# A nanobody against a hemerythrin HHE cation-binding protein

The surface this nanobody covers consists of a loop rich in proline and glycine, the start of the helix that follows it, and part of a second helix near the end of the chain. It offers mostly nonpolar side chains and exposed backbone, with a few polar groups alongside. The target is a bacterial hemerythrin HHE cation-binding protein, or possibly one domain of it.

Target sequence: MTTITDIMAESHAGCDELLARAENLAAGEDWRNLTEVFDAFVVATEKHFSNEENILFPKTEGILPPGGPVEVMKFEHRQMRDLIANLREQLSEQDQTGFLGEIETLLILMQQHNMKEEQILYPMLDQILSDEVDPLVQQMDLT

Starting nanobody: EVQLVESGGGLVQAGGSLRLSCVASGITSKLGAAAWYRQPPGNERDWVATIFFGVILYADSVKGRFTVSRDNAKNTLYLQMNSLEPEDTATYYCWDYKNLIWGQGTLVTVSS

Co-folded model of the target and the binder:
Amino acid sequence: MTTITDIMAESHAGCDELLARAENLAAGEDWRNLTEVFDAFVVATEKHFSNEENILFPKTEGILPPGGPVEVMKFEHRQMRDLIANLREQLSEQDQTGFLGEIETLLILMQQHNMKEEQILYPMLDQILSDEVDPLVQQMDLT
Amino acid sequence: EVQLVESGGGLVQAGGSLRLSCVASGITSKLGAAAWYRQPPGNERDWVATIFFGVILYADSVKGRFTVSRDNAKNTLYLQMNSLEPEDTATYYCWDYKNLIWGQGTLVTVSS
């Protein structure tokens, strides 16, 4: 009964929780704990993006027409990586105002991005890759 | 068996509007998961929009000008195209994600 949608939505929730905690720590100027939580967020988020880009999305080639939702998601991954790079710089400078402004932008972008994947992309992939779910979950190793 | 038939294409001047229809025929087709693509003359097919159970995603080139809607009773997907530009000239195709099939296409020509 495990679906791509369920597994990947759980990964989204984990990343969302880390990002929300980072925002709270920045608001309280808890720079030491912020650094630890933000590093965990970056590791988890990059693992999630890489699993999609290197394992999950390539499975659509030859099955789905070129372009479409997959390319939009890849573009949004690049946007979020740019925001994360800005946040890392602002964290190193302990720039609370800059960090809080930029993290709010990232929170909104991630929420919209995750909604499109959970409501459109992942259910679509569950339809077309249903026989491959267990191997794909093992390959992605979402700890 | 499921078939998709697009209609509503034609010649329109720049700035004009057209509404395309994609009718699905078949016992259980509802076009709940479908997309519009277009193929400009001499080019590959480009994605236009996707609808997946009420959630809609658009290509940047058409966002704000095109609107997807669906009539479940008629098993019909619509593409409302406004503020048409010559670059929108293409054969427009409907794609059904459930059955992985294309329609035959409908030609849209936008003149300047």

All structures here are predictions, and every binding outcome is computed from them rather than measured. Residues are numbered sequentially along each chain, without a special antibody scheme.

In the starting model, the nanobody's framework residues Y37 and W102 join W95 of CDR3 around target P65, while framework W47 lies against target G67. In CDR2, F52 meets target I120 and L57 meets target V72. Y97 of CDR3 rests on target M124. This design is the first running best, and each candidate is made from the running best of the moment.

## T50S

The first candidate removes a methyl group from CDR2 residue T50, which only grazes target P69. The predicted grip of the T50S variant on the target loosens, and T50 stays.

The variant yields no reliable pose, so its contacts cannot be read. Serine keeps the hydroxyl but loses the branch, which may help to fill space beside the proline or to steady the binder's own strand.

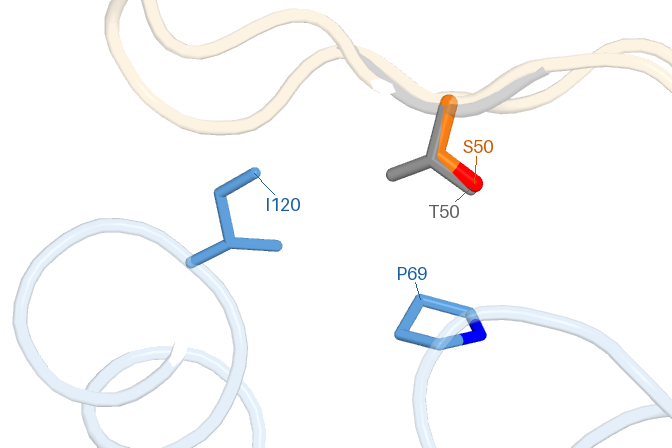
T50S, laid onto the earlier design's pose near target P69 and I120, with the old side chain in gray, the new one in orange and target residues in blue. Dashes in these pictures mark polar contacts in a single prediction; the text counts only contacts that most of the models share.

## I56T

I56, also in CDR2, has no lasting contact with the target. Swapped into the running best, the I56T change leaves predicted binding about the same and is not kept.

Threonine makes no steady contact either, although binder L100 now meets target Q127. A position outside the contact surface can plausibly accept a smaller, more polar side chain at little cost.

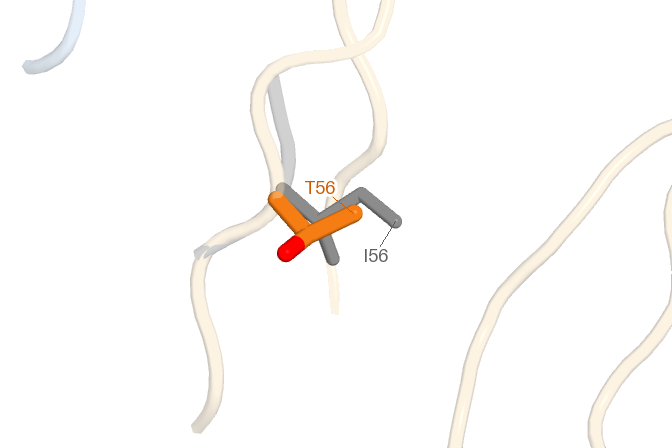
I56T, with the old binder laid onto the new pose and no target residue close enough to be drawn.

## F52Q

This mutation replaces the CDR2 phenyl ring that lies against target I120 with a flexible amide. The binder with F52Q is predicted to outbind the running best and takes its place.

Q52 still leans on I120. Binder L57 moves from target V72 to K116 and I120, and binder L100 reaches target I63. Glutamine can lay its methylene groups against isoleucine while presenting a polar tip, which may suit a helix face bordered by glutamines and let neighbouring residues settle.

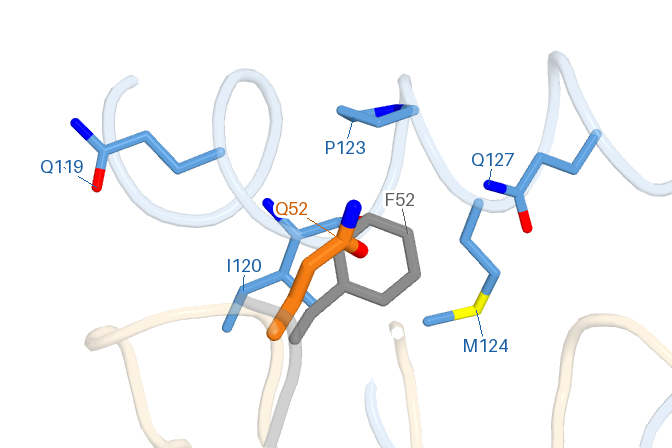
F52Q beside target Q119, I120, P123, M124 and Q127.

## V55M

V55 in CDR2 touches target Q119 and I120. The modelled grip of the V55M variant tightens, making it the running best.

Methionine keeps those partners and extends to target M115 and K116, a turn earlier on the helix. Its long, unbranched side chain probably covers nonpolar surface beyond valine's reach, including the hydrocarbon stem of the lysine. Elsewhere, binder Y37 gains a hydrogen bond to the backbone of target P65.

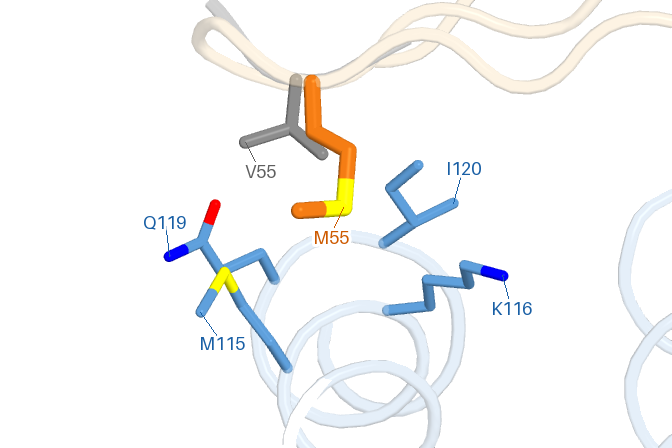
V55M beside target M115, K116, Q119 and I120.

## Q52V

Binder Q52, resting on target I120, is exchanged for a short, branched hydrocarbon. In the running best, this change severely impairs predicted binding, so glutamine is retained.

Valine only brushes target P69 and I120, and the pose shifts. Binder W47 and T50 form hydrogen bonds to the backbone of target G67, and binder F53 meets I120. However, W47 leaves target G68 and V72, and Y37 loses its bond to P65. Valine seems too short, and perhaps too nonpolar, to seat CDR2 as glutamine does.

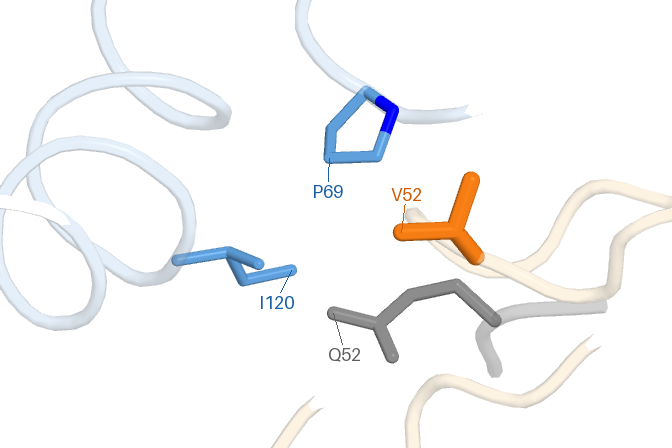
Q52V near target P69 and I120, with the old binder laid onto the new pose.

## F53G and L100Q

F53 in CDR2 lies against target Q119, and L100 in CDR3 against target I63. The binder with F53G and L100Q outperforms the running best in the prediction, and both mutations are carried forward.

G53 has no steady contact, while Q100 remains on I63. Binder Q52 adds target P123, L57 trades target I120 for V72, and Y37 loses its hydrogen bond to P65. Removing the ring may let CDR2 settle differently, and glutamine may suit a partly exposed position better than leucine. Neither mutation is tested alone, so the gain belongs to the pair.

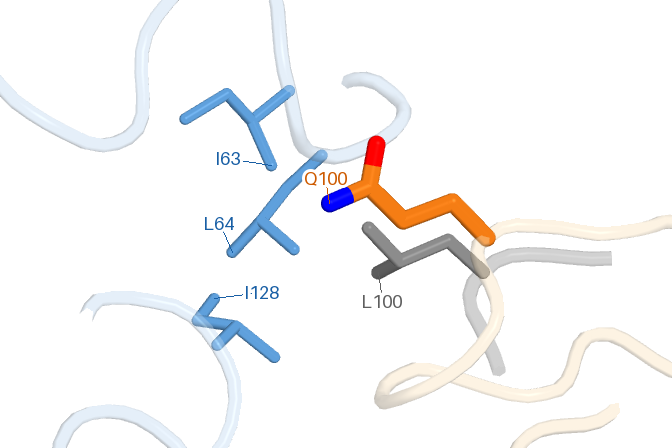
L100Q beside target I63, L64 and I128.

## W95Y

W95 of CDR3 is one of the aromatic residues around target P65. The computed grip of the W95Y variant is essentially unchanged, and tryptophan stays.

Tyrosine also rests on P65, while binder Y97 gains target I128 and Q100 loses target I63. Proline rings commonly stack against aromatic faces, and either ring system appears able to provide one here.

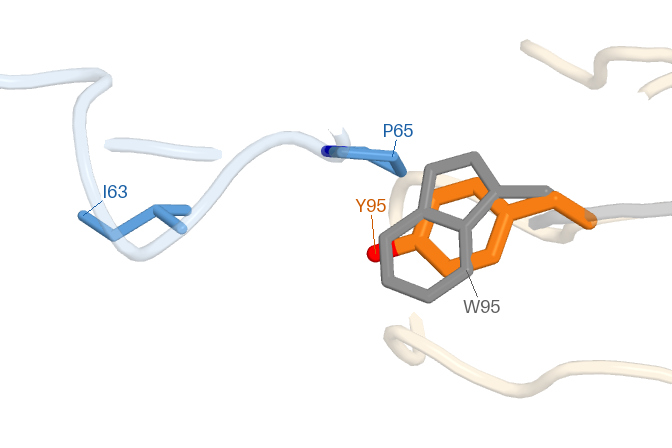
W95Y beside target I63 and P65.

## I56N and W95T

In the running best, binder I56 has only a glancing contact with target I120, and W95 sits on target P65. Together, I56N and W95T sharply impair predicted binding, and neither is kept.

N56 remains marginal to the interface. T95 has no steady contact, and binder Y37 loses the hydrogen bond that it makes to the backbone of target P66 in the running best. The missing ring is the likelier cause, since position 56 tolerated threonine earlier, but a contribution from asparagine cannot be excluded.

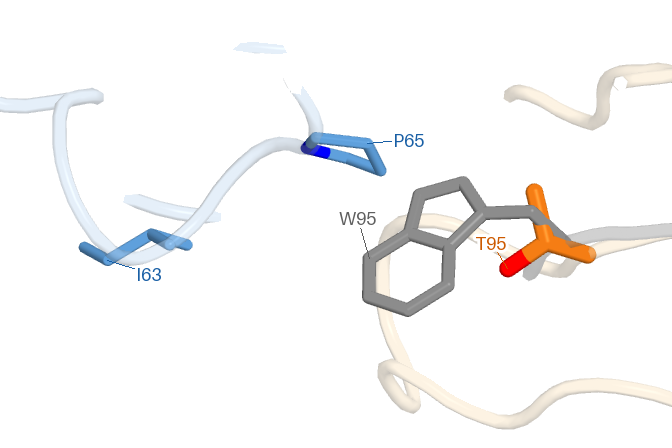
W95T near target I63 and P65.

## T50I and Y97M

Binder T50 now rests on target P69, and Y97 on target L64 and M124. The binder with T50I and Y97M is predicted to underperform the running best and is set aside.

I50 adds M124, and M97 spreads to target Q127 and I128. Binder Q52 also gains M124 and W95 gains L64, while W47 loses P69. These broader contacts do not explain the decline. Crowding around M124 or the loss of a hydroxyl could be involved, but the two mutations cannot be separated.

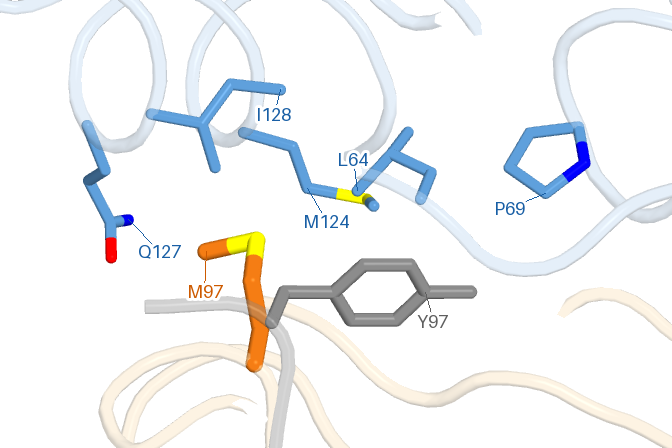
Y97M beside target L64, P69, M124, Q127 and I128.

## Q52N and Y97V

Both side chains shrink in this candidate: binder Q52 touches target I120 and P123, and Y97 touches target L64 and M124. The predicted grip of the double variant neither tightens nor loosens appreciably, so the running best stands.

N52 gives up P123 but stays on I120 and forms a hydrogen bond to its backbone. V97 keeps only M124, and binder Y37 gains a bond to the backbone of target P65. The new polar contacts may offset the lost packing, although the pair could conceal opposing effects.

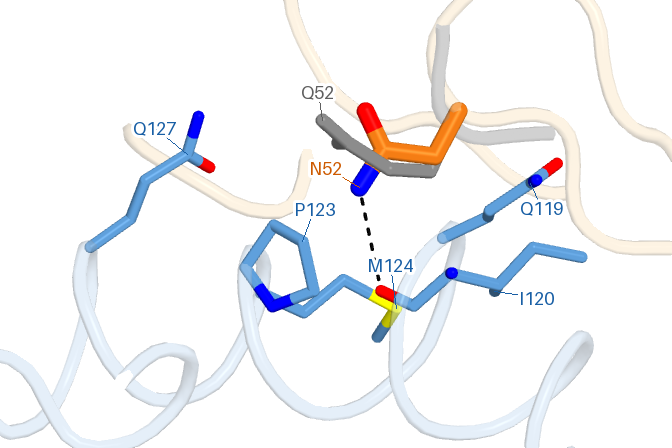
Q52N beside target Q119, I120, P123, M124 and Q127.

## Y97W

Here a larger ring replaces binder Y97 against target L64 and M124. Introduced into the running best, Y97W weakens modelled binding and is dropped.

Tryptophan keeps both partners, adds target I63, Q127 and I128, and forms a hydrogen bond to the backbone of M124. Meanwhile, binder Y37 loses its bond to target P66. The bulky indole may wedge between helix and loop, gaining local contacts at the expense of the overall fit.

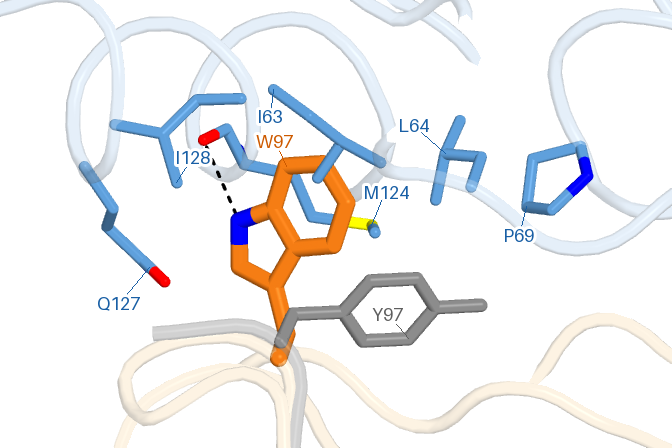
Y97W beside target I63, L64, P69, M124, Q127 and I128.

## T50A

This mutation strips the hydroxyl and a methyl group from binder T50, next to target P69. The binder with T50A is expected to bind less well than the running best, which keeps its threonine.

Alanine still touches P69, so the contacts give no clear explanation. Considered alongside serine and the paired isoleucine mutation, the result suggests that threonine's compact branch and hydroxyl are useful in combination.

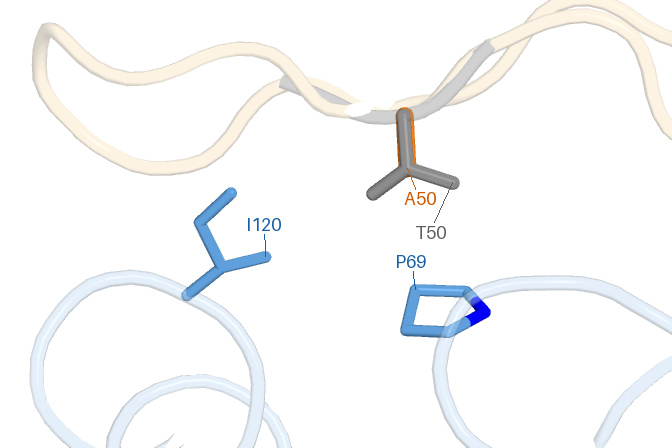
T50A near target P69 and I120.

## L57P

L57 in CDR2 spans two target helices, touching P69 and V72 on one and K116 on the other. The predicted grip of the L57P variant loosens greatly, and leucine is retained.

Proline loses those partners and meets only target I120, while binder Q52 slips off target P123. Proline lacks leucine's reach, has no backbone NH and restricts the chain's geometry. It probably both removes the bridge between the helices and distorts CDR2.

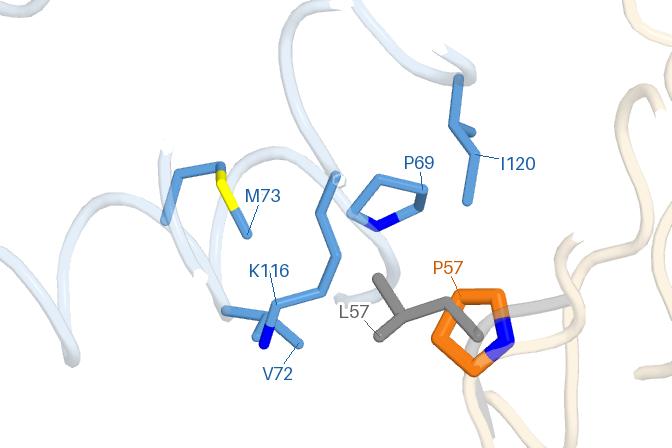
L57P near target P69, V72, M73, K116 and I120.

## Q52Y and W95V

Binder Q52 lies on target I120 and P123, and W95 on target P65. Swapped into the running best, Q52Y and W95V greatly reduce predicted binding, and both are discarded.

Y52 leaves I120 to lie along target P123, M124 and Q127, forming a hydrogen bond with Q127. V95 has no steady contact. Binder Y37 loses its bond to target P66, M55 loses target M115, and L57 loses target V72. Either mutation could be responsible, since an aromatic residue at 52 and a small one at 95 each featured in weaker models earlier.

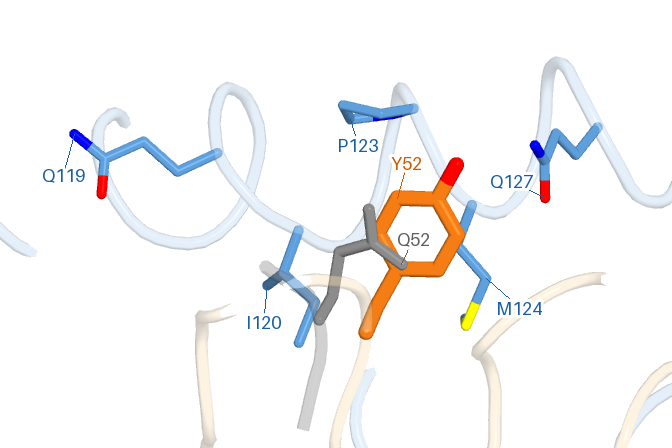
Q52Y beside target Q119, I120, P123, M124 and Q127.

## G32Q

G32 in CDR1 only skims target Q127. The binder with G32Q roughly matches the running best in predicted binding and is not adopted.

The added side chain finds no steady partner. Binder Y97 gains target I128, while Q52 loses target P123 and Q100 loses target I63. This position apparently has room for glutamine but draws no benefit from it.

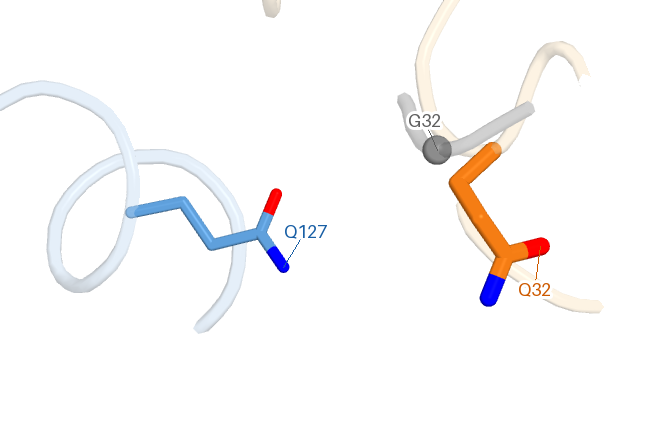
G32Q near target Q127.

## The resulting design

The best design overall carries F52Q, F53G, V55M and L100Q. It is predicted to bind far better than the starting nanobody, and its interface is modelled with confidence.

Final nanobody: EVQLVESGGGLVQAGGSLRLSCVASGITSKLGAAAWYRQPPGNERDWVATIQGGMILYADSVKGRFTVSRDNAKNTLYLQMNSLEPEDTATYYCWDYKNQIWGQGTLVTVSS

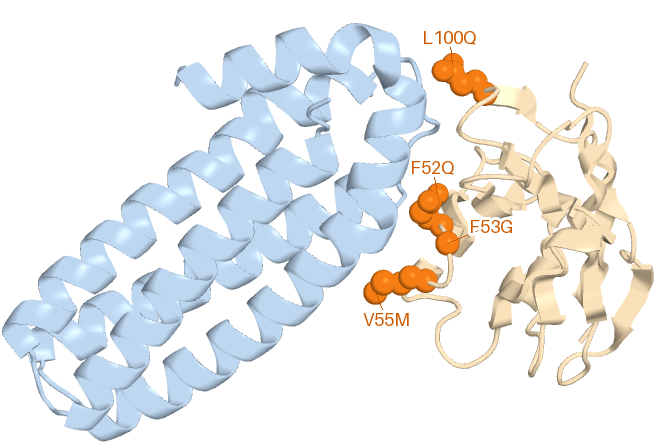
The whole final complex, with the target in pale blue, the binder in pale orange and side chains that differ from the start as orange spheres.

## What this target wants from a binder

At the target's loop, the predictions favor an aromatic cradle. Binder Y37, W95 and W102 surround target P65, Y37 forms a hydrogen bond to the backbone of P66, and W47 covers G68, P69 and V72. Tryptophan and tyrosine serve about equally at position 95, whereas both candidates with a small residue there fare far worse, each with a second mutation present.

Along the helices, the models favor flexible side chains with enough reach. Methionine at binder position 55 covers target M115, K116, Q119 and I120, and leucine at 57 bridges the two helices. Position 52 does best with an amide against I120: glutamine, or possibly asparagine, which is tested only in a pair. Threonine is preferred at 50, beside target P69. Y97 covers target L64 and M124 with no need for more bulk, and G53 and Q100 are favored as a pair. Positions 32 and 56 appear tolerant, on limited evidence.

The predictions argue against proline at 57, valine or phenylalanine at 52, tryptophan at 97 and a smaller residue at 50. They also caution against judging a mutation by its new contacts alone, because several candidates that gain packing or hydrogen bonds are modelled to bind less well overall.